The target is the bacterial molecular chaperone DnaJ.

Target sequence: MNQPQIQYAYPVDWPIGRKKEGGRKQALWKSGGSRLNWDQAVGRLREQVNAITRPGQQWRATELTLSTNFELRADGRPRRDRGRPIDQAVAFFFELDGTPHALACDRFDRIEDNIAAIAAHIEALRGQERWGVADIKQAFAGHAALPAPEQWWQVLGVSPNATPDEIDRAYRAKAKDAHPDRASGSHDAMARLNRAYEEGKRR

Starting binder sequence: HRELVRRLKNKIEMLLATSAVLKRAGDPFARSYYVRALAVYRELRRVVAGDGEFDGVIDDLKRQFRAVGFRAHYAELDA

Predicted starting complex, target first:
């Protein structure tokens, strides 16, 4: 399975309920005696995110998006040759075992240090799991997104433009896992799936 | 080959539809779904490179991206 790649977004999308601090502090993170550069900061983040998954297992942290106030090049990468933005805030969006999470930092005066702070936060949460204090999923529970109303195509995992045959195939596949006889199944899961199927058919 | 194109197209459309729902709700995750769709779109562009059979699929997807309306990312559709 391919290693998840970080995608970049602009402008920054600040998570709901997260307080802004305004970027006034200078961080102490260094490499070789110098403040972190961009590649070092993103590298730290990537290392910590990847380390959530044990070697040889399916990637637990996926759909990685780094949201900053750097404008983007046509290839989707940050345009770092036009000076620094005034707002150095960073938000990092990902899925952990399929559940959306967001981390954000604007405490420090450089984007690189705010990225490094997010990486350090992930390291600390991983440490709790290593010591048997908490599962990393439990440690991230307070960072999960508030759900929007679920759409029928999200439940079935299909395009909203899916054909009736595609809807039927998706329903049958998911019904196998939603069955009450499965570890992941329940009557509520099956009812949720049936409602999505009925809504998709009416379209 | 055609099956791969179909799977990628469907994934893009699901991600864009999710992005649109979240954007209308003011949810900060809306843009992350959009850029995920762009990553899949770049993969689809590589798969169909040099094959005019799928020009209509690409044009339709570009229209769907633009309909969601994250203008800061529009240059990525033509790269």
């Amino acid at each position: 399975m391919n290693q998840p790649q970080i995608q970049y977004a602009y402008p920054v999308d600040w998570p709901i309920g997260r307080k802004k601090e305004g970027g006034r502090k200078q961080a102490l993170w260094k490499s070789g005696g110098s403040r972190l550069n961009w590649d070092q900061a993103v590298g730290r983040l990537r290392e910590q995110v990847n380390a959530i998954t044990r070697p040889g297992q399916q990637w637990r942290a996926t759909e990685l998006t780094l949201s900053t106030n750097f404008e983007l090049r046509a290839d989707g990468r940050p345009r770092r040759d036009r000076g620094r933005p005034i707002d150095q805030a960073v938000a990092f969006f990902f899925e952990l075992d399929g559940t959306p999470h967001a981390l954000a930092c604007d405490r420090f005066d450089r984007i690189e240090d705010n990225i490094a702070a997010i990486a350090a936060h992930i390291e600390a949460l991983r440490g709790q799991e290593r010591w048997g204090v908490a599962d990393i999923k439990q440690a991230f529970a307070g960072h999960a997104a508030l759900p929007a109303p679920e759409q029928w195509w999200q439940v079935l995992g299909v395009s909203p433009n899916a054909t009736p045959d595609e809807i039927d195939r998706a329903y049958r596949a998911k019904a196998k896992d939603a069955h009450p006889d499965r570890a992941s199944g329940s009557h509520d899961a099956m009812a949720r799936l049936n409602r999505a199927y009925e809504e998709g058919k009416r379209r | 080959h055609r099956e791969l194109v179909r799977r990628l197209k469907n994934k893009i459309e699901m991600l864009l539809a999710t992005s649109a729902v979240l954007k209308r709700a003011g949810d900060p995750f809306a843009r992350s779904y959009y850029v995920r769709a762009l990553a899949v779109y770049r993969e689809l562009r590589r798969v169909v490179a040099g094959d005019g059979e799928f020009d209509g699929v690409i044009d339709d997807l570009k229209r769907q991206f633009r309909a969601v309306g994250f203008r800061a990312h529009y240059a990525e559709l033509d790269a």

All structures and binding effects described here are computed rather than measured, and they may be mistaken.

## Design 1: Y33K/R36K

Both substitutions lie in the binder's second helix, where Tyr33 grazes the target's Glu95 and Arg36 forms salt bridges with Glu63 and Glu95. Predicted binding is far weaker, and the binder can no longer be placed reliably. Lysine keeps the positive charge at position 36, so charge alone may be insufficient, although either substitution could be responsible.

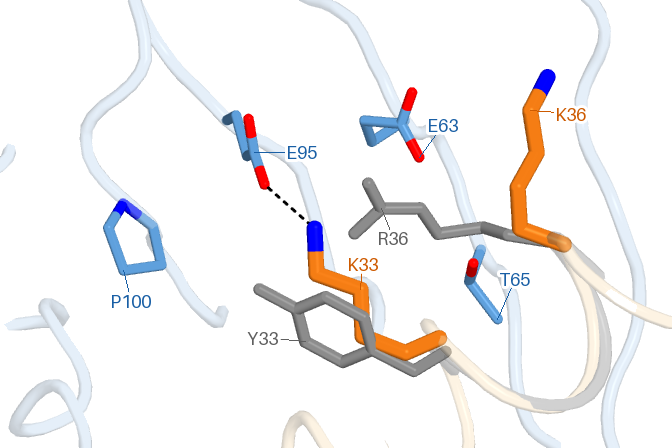
Y33K/R36K near the target's Glu63, Thr65, Glu95 and Pro100, with old side chains in gray, new ones in orange and target residues in blue. In every panel, a dashed line is a polar contact in that particular model; the text counts only contacts that most of the models share.

## Design 2: A17I/D27L

The binder's Ala17, in the first helix, rests against the target's Trp153 and Pro160, while Asp27, in the following loop, just reaches Leu146. The pair is expected to hurt binding severely, and no dependable pose emerges. Branched isoleucine may be too bulky for alanine's place, but its effect cannot be separated from the loss of aspartate in the loop.

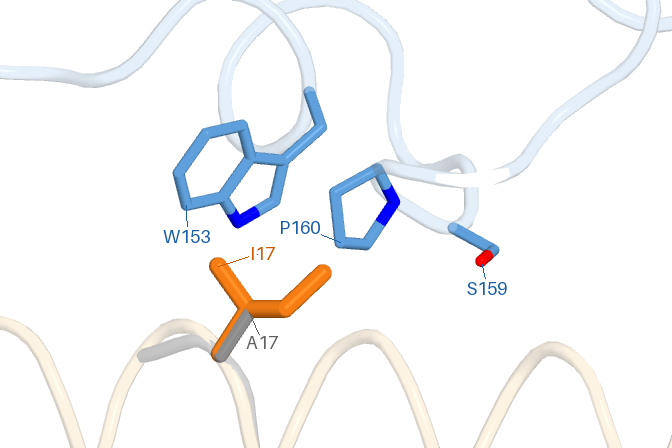
A17I, overlaid on the starting pose, beside the target's Trp153, Ser159 and Pro160.

## Design 3: N10F/R36K

Asn10, in the binder's first helix, touches the target's Ser159 and hydrogen bonds to Glu166; Arg36 pairs with Glu63 and Glu95. Computed binding goes down sharply, leaving the binder's position uncertain. Phenylalanine cannot make asparagine's hydrogen bond, but the design shares R36K with design 1, so the aromatic ring need not be the cause.

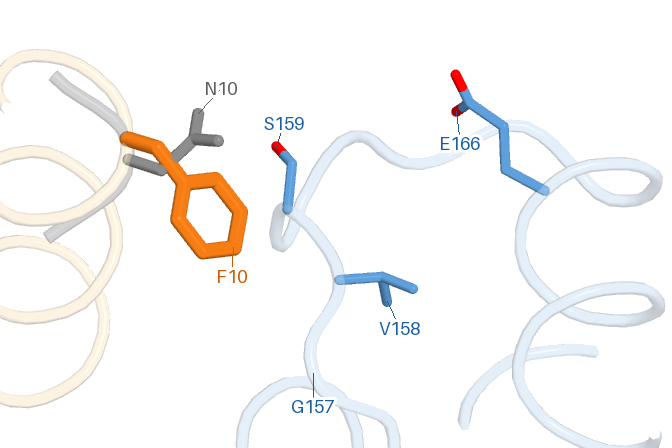
N10F with the target's Gly157, Val158, Ser159 and Glu166.

## Design 4: P28K

The binder's Pro28 sits just before the second helix, against the target's Pro15, Ile16 and Phe93. Lysine here is predicted to impair binding greatly, with no trustworthy model of the complex. A compact, rigid proline probably suits this nonpolar patch and steadies the loop, whereas lysine brings flexibility and a charge that is costly to bury.

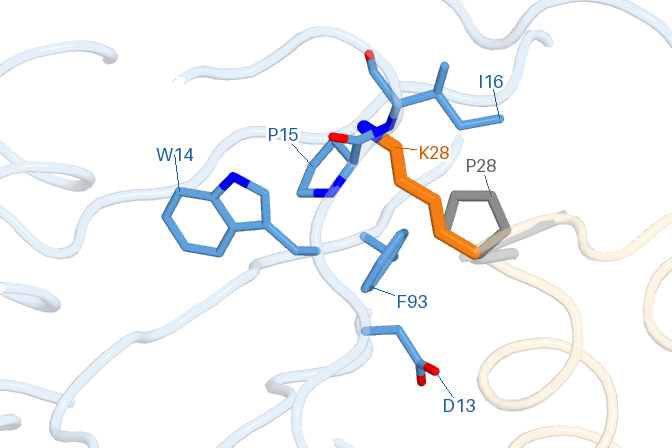
P28K, overlaid on the starting pose, among the target's Asp13, Trp14, Pro15, Ile16 and Phe93.

## Design 5: N10H

This substitution alone replaces the binder's Asn10, the neighbor of the target's Ser159 and Glu166. Predicted binding is much weaker, and the pose is again unresolved. Histidine can form hydrogen bonds, but its ring may not fit where the smaller amide does. Phenylalanine would face the same difficulty, though neither model establishes it.

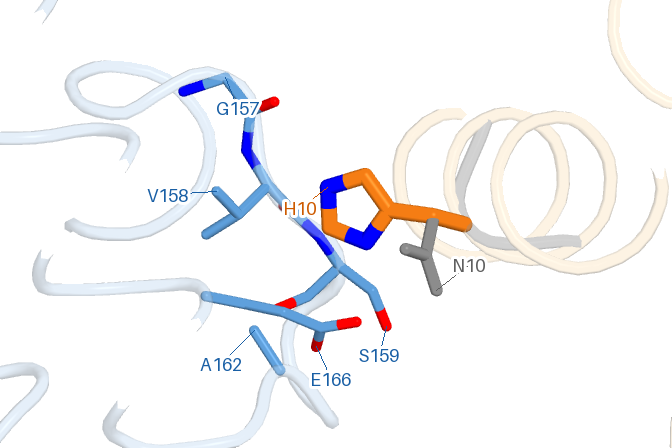
N10H, overlaid on the starting pose, near the target's Val158, Ser159, Ala162 and Glu166.

## Design 6: R6Y/E76D

In the binder's first helix, Arg6 forms a salt bridge with the target's Glu166 and lies near the like-charged Arg169. Glu76, in the fourth helix, contacts the target's Ala74 and Gly76. Computed binding falls steeply, and no convincing arrangement is found. Tyrosine removes a charge pair, while aspartate is shorter than glutamate and less favorable in a helix; either might contribute.

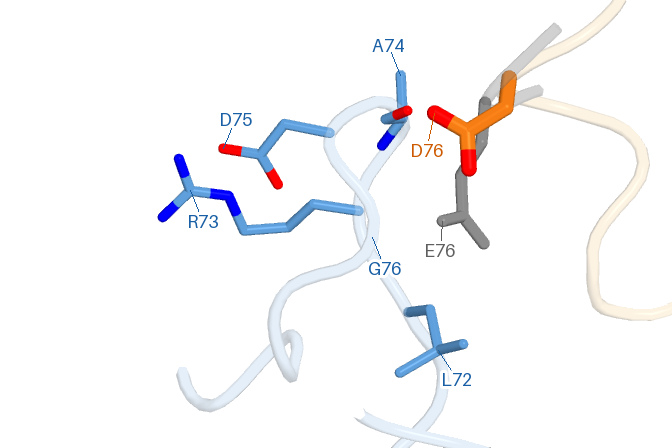
E76D beside the target loop from Leu72 to Gly76.

## Design 7: R36E/R42Y

Both arginines belong to the binder's second helix, Arg36 bridging to the target's Glu63 and Glu95 and Arg42 hydrogen bonding to Gln7. Replacing them is expected to hurt binding badly, and the model yields no reliable pose. An acid placed beside two glutamates would plausibly be repelled, although R42Y may share the responsibility.

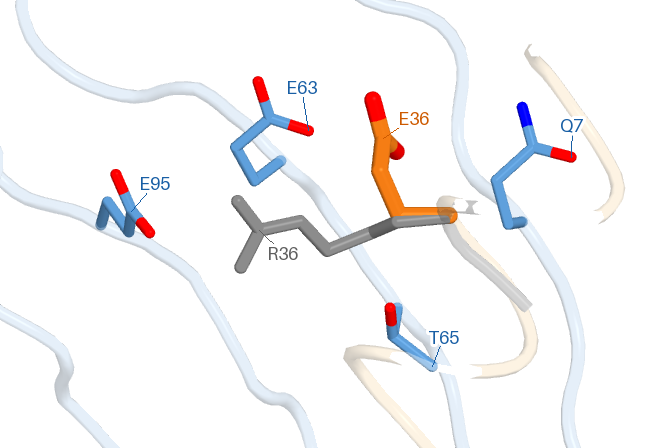
R36E, overlaid on the starting pose, facing the target's Gln7, Glu63, Thr65 and Glu95.

## Design 8: R36K

Here only the binder's Arg36, partner of the target's Glu63 and Glu95, is replaced. The substitution is predicted to impair binding severely, again without a settled pose. Arginine's broad guanidinium group can probably span both carboxylates in a way that lysine's amine cannot. R36K could thus account for designs 1 and 3 by itself, leaving the effects of Y33K and N10F unknown.

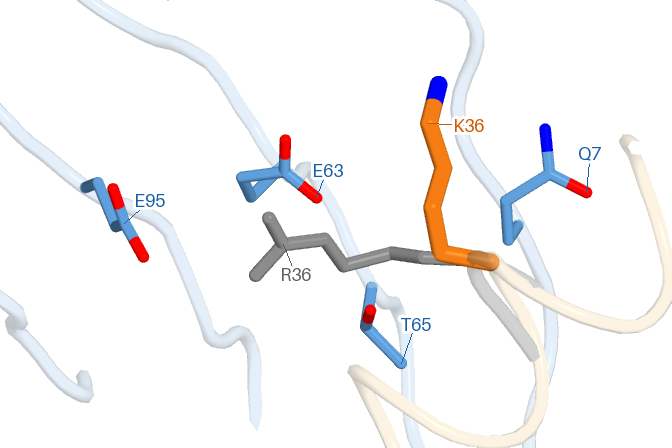
R36K with the target's Gln7, Glu63, Thr65 and Glu95.

## Design 9: V5I/E76M

Val5, in the binder's first helix, has no consistent contact with the target, while Glu76 lies against the target's Ala74 and Gly76. Predicted binding is stronger, and this design replaces the starting sequence as the current lead.

Ile5 also stays clear of the target, and Met76 touches the target's Gly76. Removing a negative charge near the target's Asp75 may help, but neither substitution is tested alone. The Arg6 salt bridge and the Arg42 hydrogen bond both disappear, suggesting that neither is essential.

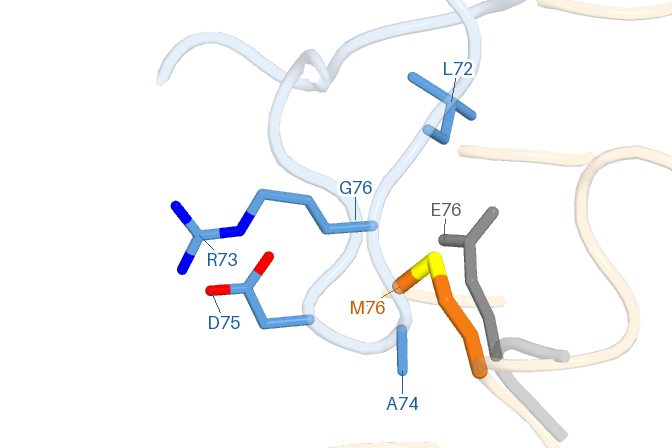
E76M against the target loop from Leu72 to Gly76.

## Design 10: A79M

The binder's last residue, Ala79, brushes the target's Ala74 in the current lead. With methionine, computed binding goes down, and the substitution is dropped. Met79 meets both Ala74 and Asp75, and the binder's Arg42 regains its hydrogen bond to Gln7. These added contacts do not explain the decline.

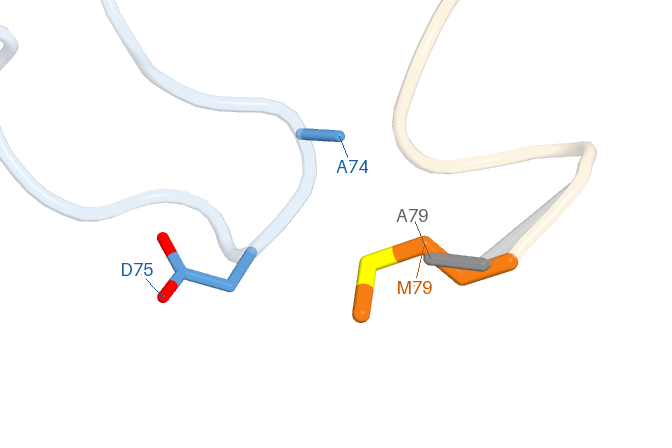
A79M beside the target's Ala74 and Asp75.

## Design 11: S32W

Ser32, in the binder's second helix, faces Thr65 and Phe93 on the target's strands. Tryptophan is expected to help binding, and the design becomes the current lead.

Trp32 keeps those neighbors, extends to Glu63, Phe94, Glu95 and Pro100, and hydrogen bonds to the backbone of Glu63. The indole appears to fill space that serine leaves empty while also satisfying a polar group. This evidently outweighs the lost contact between the binder's Pro28 and Phe93.

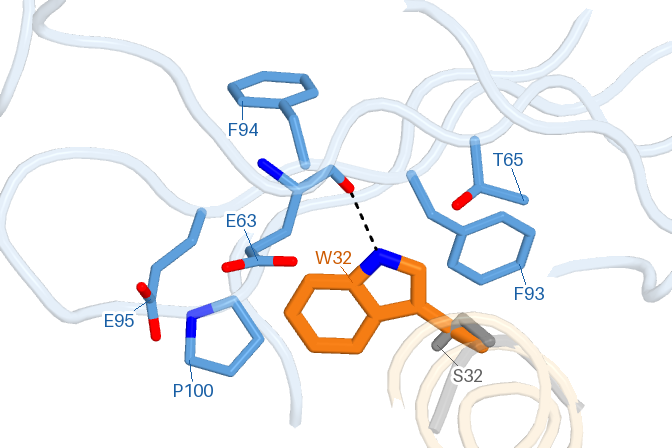
S32W among the target's Glu63, Thr65, Phe93, Phe94, Glu95 and Pro100.

## Design 12: A75G

The binder's Ala75, in the fourth helix, rests on the target's Ala74. Predicted binding is essentially unchanged by glycine, and the current lead keeps alanine. Gly75 makes only a glancing contact with Ala74, so the methyl group probably contributes little.

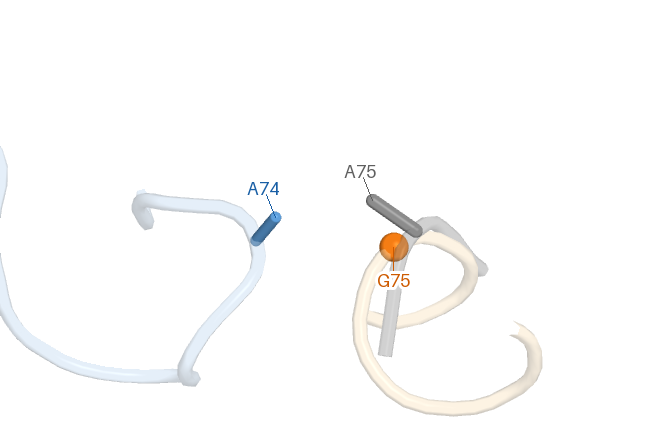
A75G next to the target's Ala74.

## Design 13: M14F/M76Y

The binder's Met14, in the first helix, lies over the target's Gly157 and Val158, and Met76 touches the target's Gly76. The two aromatic substitutions are predicted to impair binding and are not retained.

Phe14 adds contacts with Trp153 and Gln154, and Tyr76 adds one with Asp75. Rigid rings may adapt less well than methionine to these loops, but the contacts do not show why the design suffers or which substitution matters.

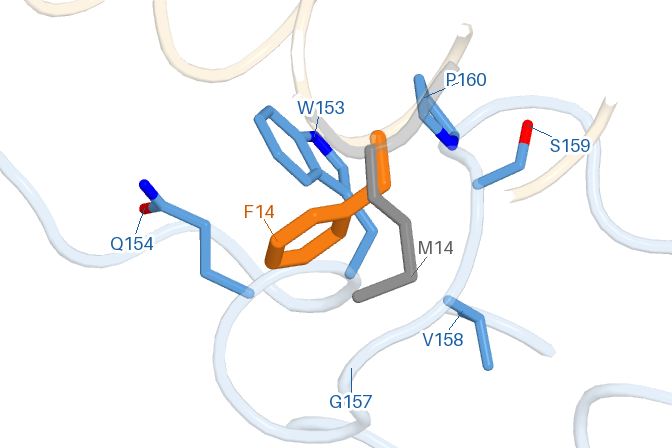
M14F near the target's Trp153, Gln154, Gly157 and Val158.

## Design 14: R42L

In the current lead, the binder's Arg42 only skims the target's Gln7 and Asp75. Computed binding stays about level with leucine, and the substitution is not adopted. Leu42 has no lasting contact with the target, which suggests that the position is peripheral.

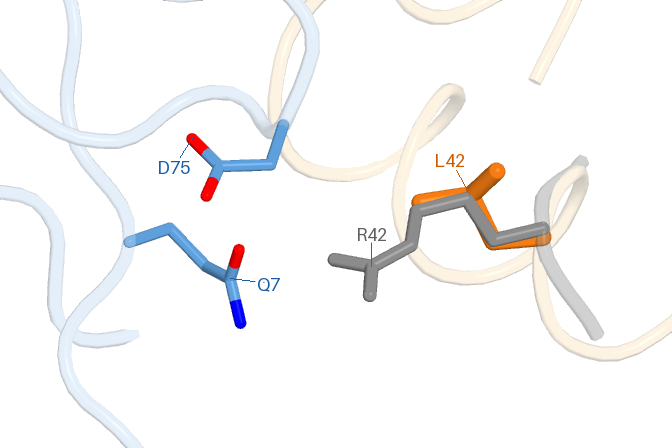
R42L with the target's Gln7 and Asp75.

## Design 15: M14R

The binder's Met14, which covers the target's Gly157 and Val158, is now changed on its own. Arginine is predicted to improve binding, and it joins V5I, E76M and S32W in the current lead.

Arg14 retains only the Val158 contact and forms no salt bridge with the target, so the contacts do not account for the gain. A flexible chain with a polar tip may suit a partly exposed site better than methionine or phenylalanine.

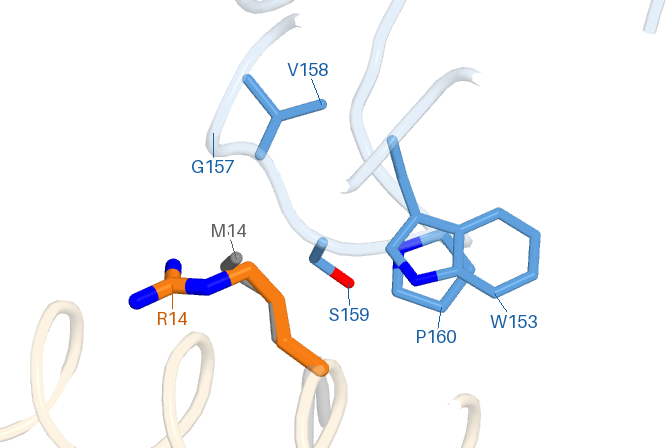
M14R beside the target's Trp153 and the loop from Gly157 to Pro160.

## Design 16: V35Y

Val35, in the binder's second helix, nestles against the target's Gln7, Ala9 and Thr65. Predicted binding is far weaker with tyrosine, so valine stays.

Tyr35 reaches the target's Tyr8, Ala9 and Leu72 and hydrogen bonds to the backbone of Tyr10, while the binder's Trp32 gains a hydrogen bond to Thr65. However, the binder's Arg31 loses its contacts with Ala9 and Tyr10, including its own bond to that backbone. The ring seems too large for valine's place and probably displaces a more valuable neighbor.

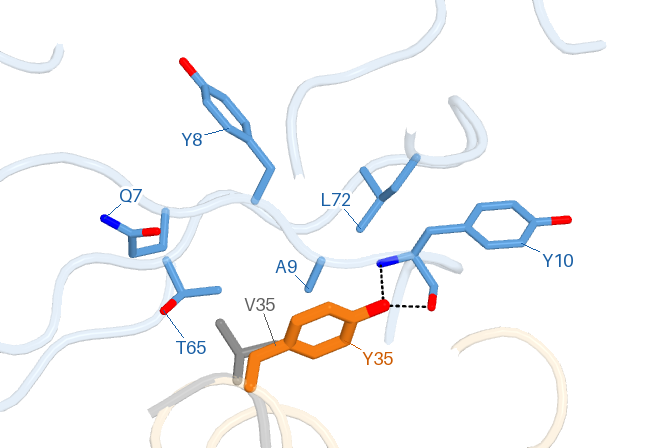
V35Y among the target's Gln7, Tyr8, Ala9, Tyr10, Thr65 and Leu72.

## Design 17: W32V/R36H

The binder's Trp32 spreads across the target from Glu63 and Thr65 to Phe93 and Pro100, and Arg36, one turn along, pairs with Glu63 and Glu95. Together the substitutions are expected to hurt binding, and the current lead stands.

Val32 touches only Thr65 and Phe93, as serine did. His36 forms no salt bridges, instead contacting Gln7, Glu63 and Leu64 and hydrogen bonding to Thr65 and the Leu64 backbone. The binder shifts: Pro28, Phe29 and Tyr33 gain interactions, while Glu13, Arg14 and Ala17 in the first helix lose some. Reduced filling and lost charge pairing probably both count, though their shares cannot be separated.

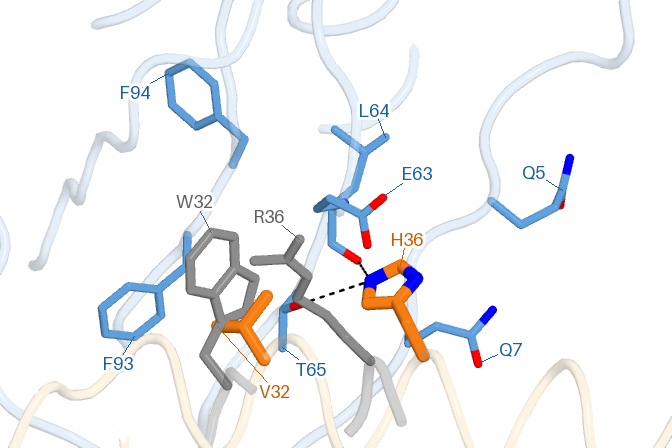
W32V/R36H near the target's Gln7, Glu63, Leu64, Thr65, Phe93 and Phe94.

## The resulting binder

Design 15 is the best overall, carrying V5I/M14R/S32W/E76M. Its predicted binding is far stronger than that of the starting sequence, and its interface is modelled with confidence.

Final binder sequence: HRELIRRLKNKIERLLATSAVLKRAGDPFARWYYVRALAVYRELRRVVAGDGEFDGVIDDLKRQFRAVGFRAHYAMLDA

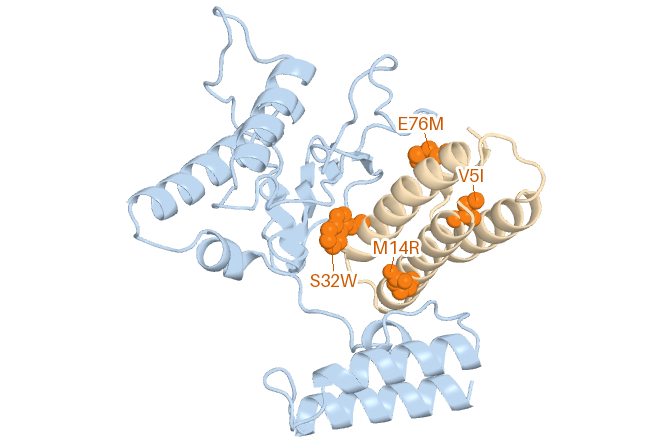
The whole final complex, with the target in pale blue, the binder in pale orange and side chains that differ from the start as orange spheres.

The predictions favor an interface centered on the binder's second helix. Position 32 is best served by tryptophan, which covers the surface around the target's Phe93 and bonds to the Glu63 backbone. Position 36 favors arginine against Glu63 and Glu95, and every design replacing it fares worse. Position 35 suits a compact side chain such as valine, leaving Arg31 room to reach the target's Tyr10 backbone and Asp13. Just before the helix, Pro28 suits the nonpolar patch at Pro15 and Ile16. Phe29, never varied, lies against the target's Phe93 and Pro100 to Ala102.

On the first helix, the predictions favor arginine at 14 and support keeping Asn10 and, less certainly, a small residue at 17 against the target's Trp153 and Pro160. Glu13 and Thr18, also untested, hydrogen bond to Ser159 and Gln154. Methionine at 76 is favored, with the caveat that it arrives together with Ile5, while positions 42 and 75 appear tolerant.

The substitutions to avoid, on these predictions, are lysine at 28 or 36, histidine at 10, tyrosine at 35 and methionine at 79. Additional contacts are a poor guide on their own: a larger side chain seems most useful where it fills vacant space without displacing a more valuable interaction.